The target is a PilZ domain-containing protein from Clostridium, a member of a family known for sensing the bacterial messenger cyclic di-GMP.

Target sequence: MIPKNIVHKNGDYIYKSSEKRFANRSEFYADIYYPTVNNKSVYEQYKFEGPIMRTINLSKTGILIESKIALQVGDFINFTLKIGDNPSFWYLAEVKRITIKESFYYIGCEFISLDMNQINIIERYVDSH

The site centers on strands bearing Phe76, Asn78, Thr80, Phe89, Trp90 and Leu92. Around them lie a loop that includes Tyr34, Asn39 and Ser41, and further loops carrying Pro87, Ser88 and Ser113. The binder is a nanobody, numbered sequentially rather than by an antibody scheme.

Starting nanobody: QVQLQESGGGLVQPGGSLRLSCAASGSTVSSLPVGWYRQAPGKQRELVAAILTDGSTPYADSVKGRFTISRDNAKNTVYLQMNSLKPEDTAVYYCTALDFSDLQFYWGQGTQVTVSS

This is the structural model for those sequences.
Amino acid sequence: MIPKNIVHKNGDYIYKSSEKRFANRSEFYADIYYPTVNNKSVYEQYKFEGPIMRTINLSKTGILIESKIALQVGDFINFTLKIGDNPSFWYLAEVKRITIKESFYYIGCEFISLDMNQINIIERYVDSH
Amino acid sequence: QVQLQESGGGLVQPGGSLRLSCAASGSTVSSLPVGWYRQAPGKQRELVAAILTDGSTPYADSVKGRFTISRDNAKNTVYLQMNSLKPEDTAVYYCTALDFSDLQFYWGQGTQVTVSS
């Protein structure tokens, strides 16, 4: 089933993940080992294959994730993540955009329910990278 | 709404052990991911361990092999077993749960762990 807001045009798809825009986005590459989607783990079926998601970049409000599995706009994902030299934290994000390129899904997410600890971590990384 | 109550903190010597408890009410711990954070004075709060709804248990590198998170569904409680404690583990430890019905993290009040001679 094709995700609701995915852009798919005759074997092509629109990819925006590495492009800097008006928002300051910092490259950030980390494997995500324990993602859950809408409170359902996707890790169990892939635990022998390594990580199914990895980060590409982040901004003060969002994160771009490369995923081996399809998601839908409006899905909520959560994962633990160590951002740079900052402590590990648990993050919650909403899928806002999906682009398919080759065998991967590029998931543009907005962070939600951030507290000051998470905000400080993200800003520290973005401001120094 | 889920409510969380931590207990089990205290003073312990280096190399000792403590078990923290996070008792939940208003929801079942088997239906939502639960995590433990800690915050030492003057430092950022950090995730220590989490237990996901499928039973997966990510740990911070600083505690791997020493801390174990577990869940007792009959008591609606999540535990953090802390072994081989170091002075660096001194902090207030907070339990948190993610409630997908309102997309909020809920927090307990915290319990103090002090590792000192």

Each step mutates the template, meaning the best design so far, and is compared with it. All structures, and all gains or losses in binding, come from computation rather than experiment.

## Step 1: Positions 54 and 98

With D54L and L98V, predicted binding is greatly reduced, and the template stays. In CDR2, Asp54 hydrogen-bonds to the target's Ser41, which a leucine side chain cannot do. In CDR3, Leu98 rests on the target's Asn78, Trp90 and Leu92, which the shorter valine may struggle to reach. The variant has no reliable pose, so the cause is uncertain.

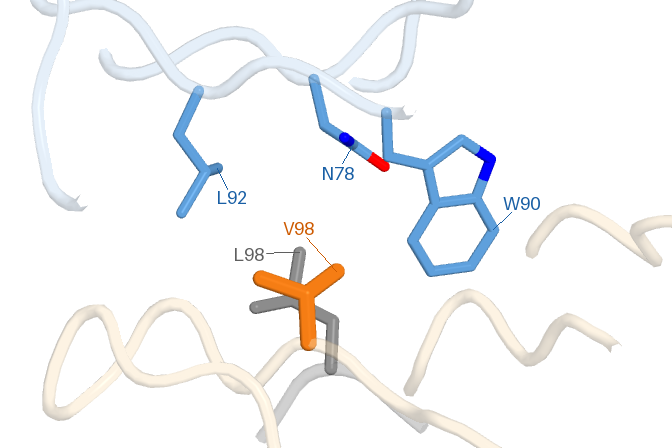
L98V beside target Asn78, Trp90 and Leu92, with the old side chain gray, the new one orange and the target's residues blue. Here and below, any dashes link polar atoms that lie close in one sampled model; only those that persist from model to model count as bonds in the text.

## Step 2: Positions 54 and 98

Predicted affinity falls with D54G and L98M, so neither is kept. Met98 retains leucine's partners. Gly54 removes a negative charge near the target's Glu44 but gives up the bond to Ser41, and the binder's Gln44 loses its bond to the target's Arg124. The two mutations' effects cannot be separated.

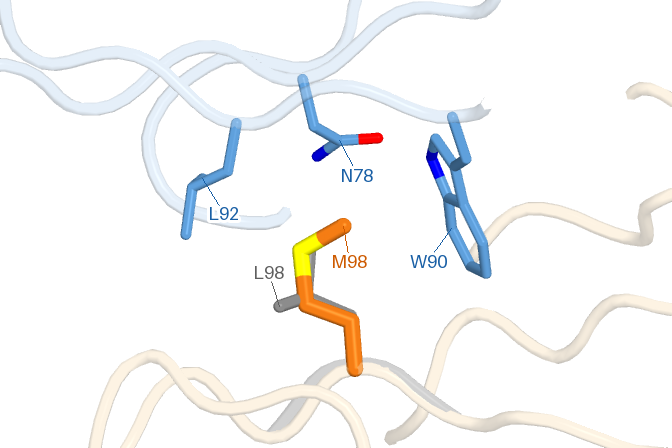
L98M beside target Asn78, Trp90 and Leu92.

## Step 3: Positions 33 and 53

The pair P33L and T53G is strongly disfavored by the calculation and is dropped. Pro33, in CDR1, sits against the target's Asn39 and Trp90, while Thr53 only grazes Asn39. No dependable complex emerges. Replacing proline and introducing glycine both free the backbone, which may unsettle the loops.

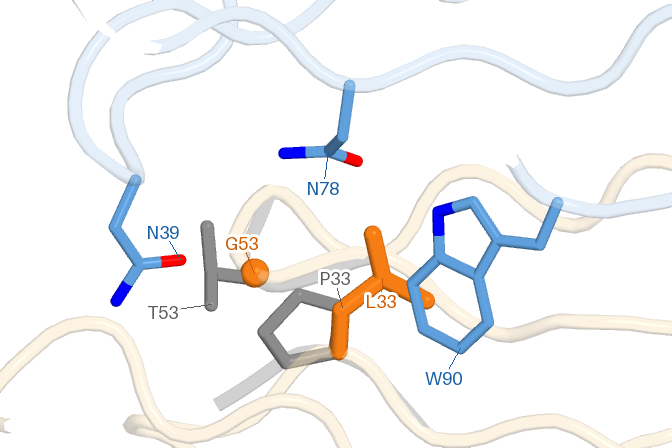
P33L and T53G, laid onto the template's pose, near target Asn39, Asn78 and Trp90.

## Step 4: Positions 35 and 100

G35T with F100S has a large negative predicted effect, leaving the template in place. Gly35 lies just within reach of the target's Trp90, so a side chain might crowd it. Phe100 covers the target's Asn38, Asn39 and Leu92, a surface serine is too small to span. With no trustworthy pose, both explanations are inferences.

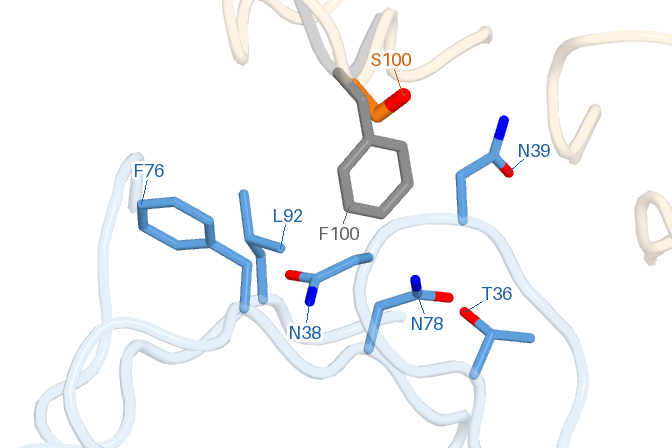
F100S, laid onto the template's pose, near target Thr36, Asn38, Asn39, Phe76, Asn78 and Leu92.

## Step 5: Positions 33 and 53

P33W and T53M make predicted affinity fall sharply and are discarded. Both add bulk near the target's Asn39, and the model cannot place the binder with confidence. As in step 3, the loss of proline's compact, rigid fit against Trp90 is a plausible cause.

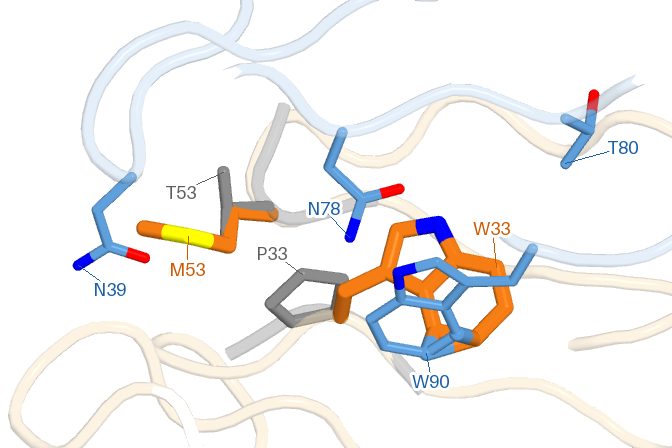
P33W and T53M near target Asn39, Asn78, Thr80 and Trp90.

## Step 6: Positions 33 and 56

For P33S and S56R, predicted binding is much reduced, and the template holds. Ser33 is small but lacks proline's ring, while Arg56 puts a long, charged chain where serine touched the target's Tyr34. The pose is uncertain, and either could be responsible.

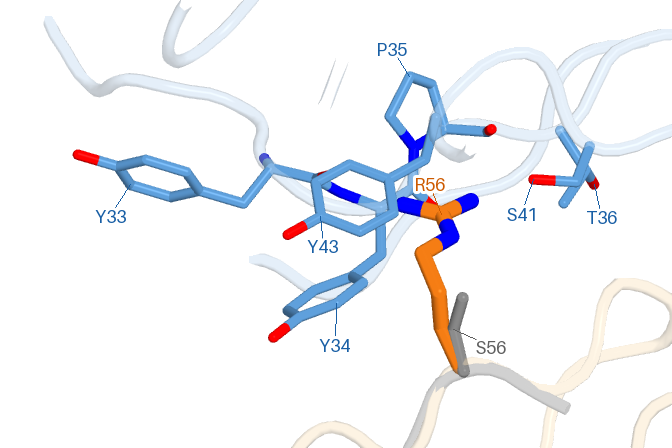
S56R, laid onto the template's pose, near target Tyr33, Tyr34, Pro35, Thr36, Ser41 and Tyr43.

## Step 7: Positions 52 and 56

L52D and S56I improve predicted binding, and this variant becomes the template. Leu52 lay against the target's Tyr34, whereas Asp52 hydrogen-bonds to Ser41, whose hydroxyl suits a carboxylate. Ile56 keeps Tyr34 and adds Tyr43.

Meanwhile, the binder's Asp54 shifts its bond to the backbone of Ser41, and its Leu47 and Ala50 settle against the target's Trp90. The gain may come from this wider adjustment, and belongs to the pair.

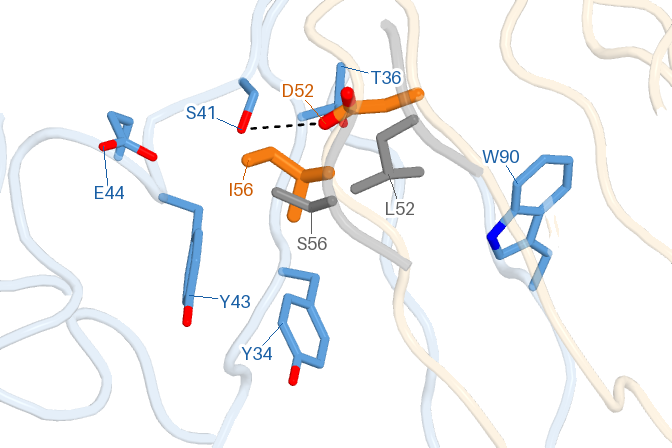
S56I and L52D near target Tyr34, Thr36, Ser41, Tyr43, Glu44 and Trp90.

## Step 8: Positions 54 and 56

The predicted effect of D54N with I56F is negative, so the step 7 template remains. Asn54 still touches the target's Ser41, but without the backbone hydrogen bond. Phe56 meets the same tyrosines as isoleucine, while the binder's Leu47 leaves Trp90 and its Pro58 leaves Tyr34. The larger ring may nudge the binder away from these contacts.

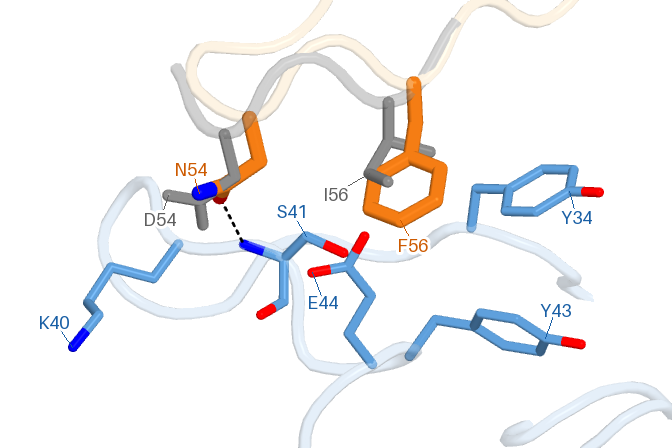
I56F and D54N near target Tyr34, Lys40, Ser41, Tyr43 and Glu44.

## Step 9: Positions 58 and 104

Predicted affinity rises with P58F and Q104K, and both enter the template. Pro58 touched the target's Tyr34, but Phe58 lies on Thr80 and Ser88, beside the patch held by the binder's Leu47. Lys104 only brushes Ser113, as glutamine did in the preceding template. The new aromatic packing is the likelier source of the gain, though it is not tested alone.

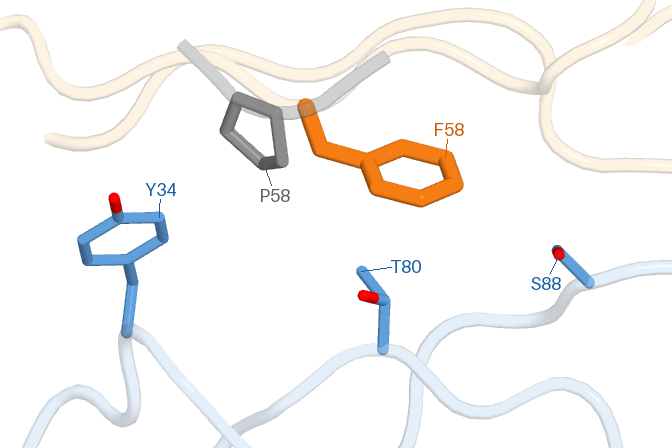
P58F near target Tyr34, Thr80 and Ser88.

## Step 10: Positions 103 and 104

L103Y and K104I have a strongly negative predicted effect and are not adopted. Tyr103 keeps leucine's contacts with the target's Phe76 and Leu92 and its backbone bond to Ser113, and adds Ile112. Ile104 makes no lasting contact, while the binder's Phe105 gains Ser113.

The losses lie farther away, where the binder's Gln44, Arg45 and Phe58 part from the target's Asn86, Phe89 and Ser88, respectively. A slight tilt of the binder could explain this, but the local contacts do not account for so large a drop.

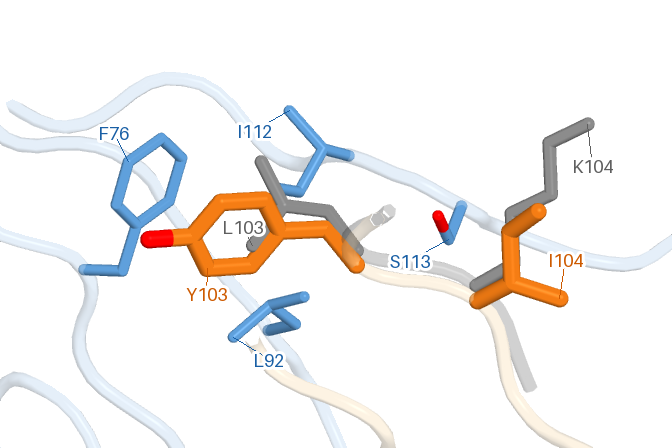
L103Y and K104I near target Phe76, Leu92, Ile112 and Ser113.

## Step 11: Positions 33 and 56

Combining P33D with I56S greatly reduces predicted binding, and the step 9 template stays. No convincing pose is found. The starting design docked with Ser56 against the target's Tyr34, so suspicion falls more on Asp33, which replaces proline with a charge beside the target's Trp90.

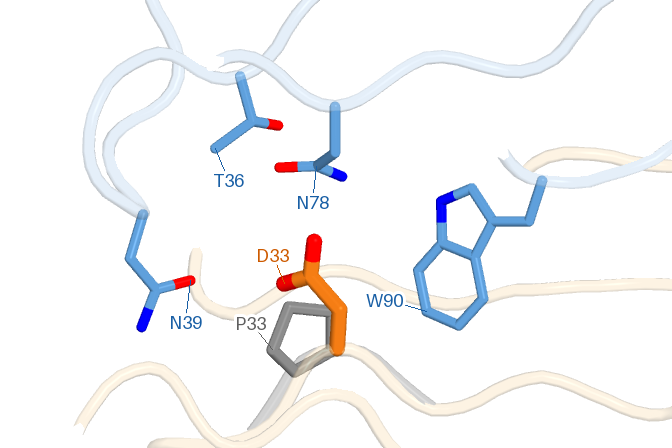
P33D, laid onto the template's pose, near target Thr36, Asn39, Asn78 and Trp90.

## Step 12: Positions 35 and 100

The calculation heavily disfavors G35S with F100M, and both are set aside. Phe100 now also touches the target's Asn78, and methionine, though hydrophobic, lacks its flat face. Ser35 adds a side chain close to the target's Trp90. As in step 4, the pose is unreliable and the two positions cannot be told apart.

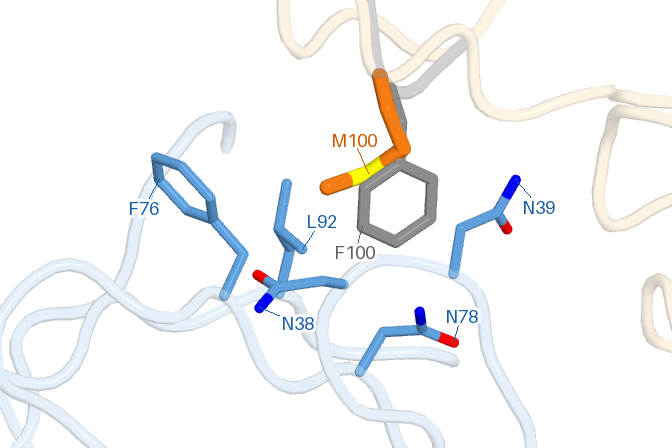
F100M near target Asn38, Asn39, Phe76, Asn78 and Leu92.

## Step 13: Positions 56 and 103

With I56V and L103D, predicted affinity falls steeply, so the template is unchanged. Valine only trims the side chain facing the target's Tyr34 and Tyr43. Aspartate, however, brings a charge to the oily surface of Phe76 and Leu92. That seems the costlier change, although there is no firm pose to check.

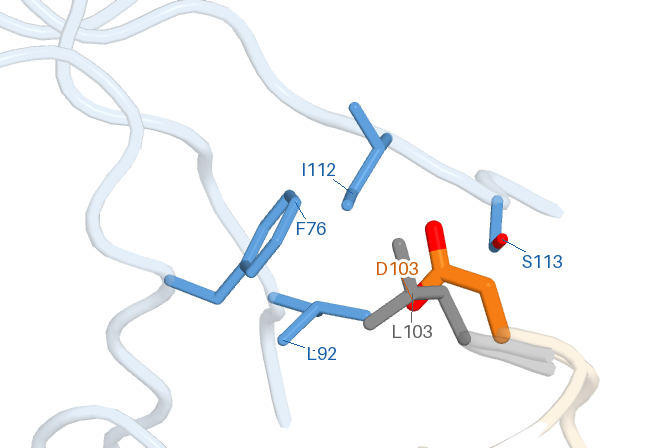
L103D, laid onto the template's pose, near target Phe76, Leu92, Ile112 and Ser113.

## Step 14: Positions 33 and 54

Predicted binding is reduced by P33N and D54Y, which are not carried forward. Asn33 stays on the target's Trp90 and hydrogen-bonds to Thr36 and Asn78, which may explain why this proline replacement still docks. The binder's Phe100 also gains Thr36.

Tyr54 lies against the target's Lys40 and Ser41 but loses the bond to Ser41, and the binder's Thr53 loses its bond to the backbone of Asn39. New hydrogen bonds alone do not guarantee a better design.

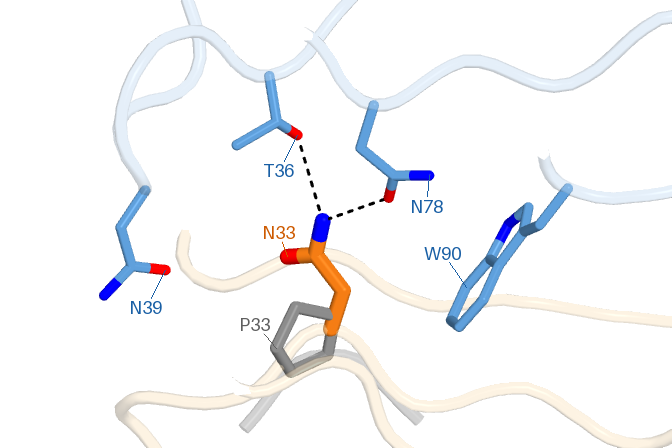
P33N near target Thr36, Asn39, Asn78 and Trp90.

## Step 15: Positions 100 and 105

F100T together with F105G is strongly disfavored by the calculation, and the template is retained. Phe100 spans the target's Asn38, Asn39, Asn78 and Leu92, while Phe105 covers Trp90 and Leu92. Removing both rings probably strips away much of CDR3's hydrophobic grip, and no credible pose remains.

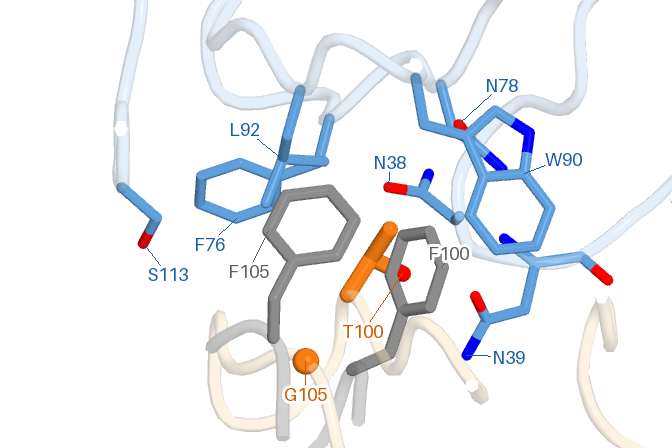
F100T and F105G near target Asn38, Asn39, Phe76, Asn78, Trp90, Leu92 and Ser113.

## Step 16: Positions 54, 56 and 104

The predicted effect of D54G, I56S and K104R is positive, making this the new template. Gly54 barely reaches the target, Ser56 still touches Tyr34 and Tyr43, and Arg104 has no stable partner. The binder's Asp52 regains its bond to Ser41, which had lapsed, and Phe100 picks up Thr36. Its Pro33 and Thr53 let go of Asn39, and its Gln44 of Asn86.

D54G was part of a disfavored pair in step 2, when position 52 was leucine. Here, Asp52 may take over the bond to Ser41 while glycine removes a neighboring negative charge, although no mutation is isolated.

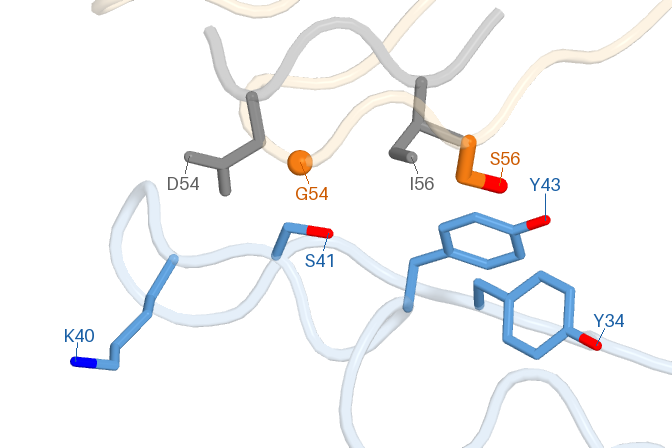
I56S and D54G near target Tyr34, Lys40, Ser41 and Tyr43.

## What the predictions favor

The step 16 design is the best overall, with a confidently modelled interface and predicted binding greatly improved over the start. It carries L52D, D54G, P58F and K104R, with position 56 back to serine.

Final nanobody: QVQLQESGGGLVQPGGSLRLSCAASGSTVSSLPVGWYRQAPGKQRELVAAIDTGGSTFYADSVKGRFTISRDNAKNTVYLQMNSLKPEDTAVYYCTALDFSDLRFYWGQGTQVTVSS

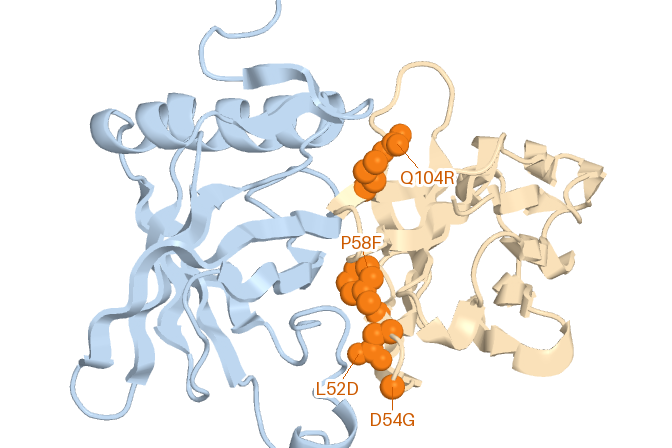
The final complex, with the target pale blue, the binder pale orange and side chains that differ from the start as orange spheres.

The predictions favor hydrophobic cover over the target's strands. The binder's Pro33, Leu47, Ala50, Thr96 and Phe105 surround Trp90, while Leu98, Phe100, Leu103 and Phe105 gather on Leu92. The framework, never mutated here, holds the target's Pro87 to Trp90, with Tyr37 and Leu47 hydrogen-bonding to its backbone.

In CDR2, the favored combination is an aspartate at 52 for the target's Ser41, glycine at 54 alongside it, and an aromatic ring at 58 over Thr80 and Ser88. Position 56 accepts serine or isoleucine against the target's tyrosines, and 104 needs no direct contact.

Every variant that replaces the binder's Pro33, Gly35, Leu98, Phe100, Leu103 or Phe105 is disfavored, though always with a second mutation present. The predictions therefore argue for keeping these residues, and especially against shrinking the CDR3 rings or placing charge against the target's Trp90, Phe76 and Leu92.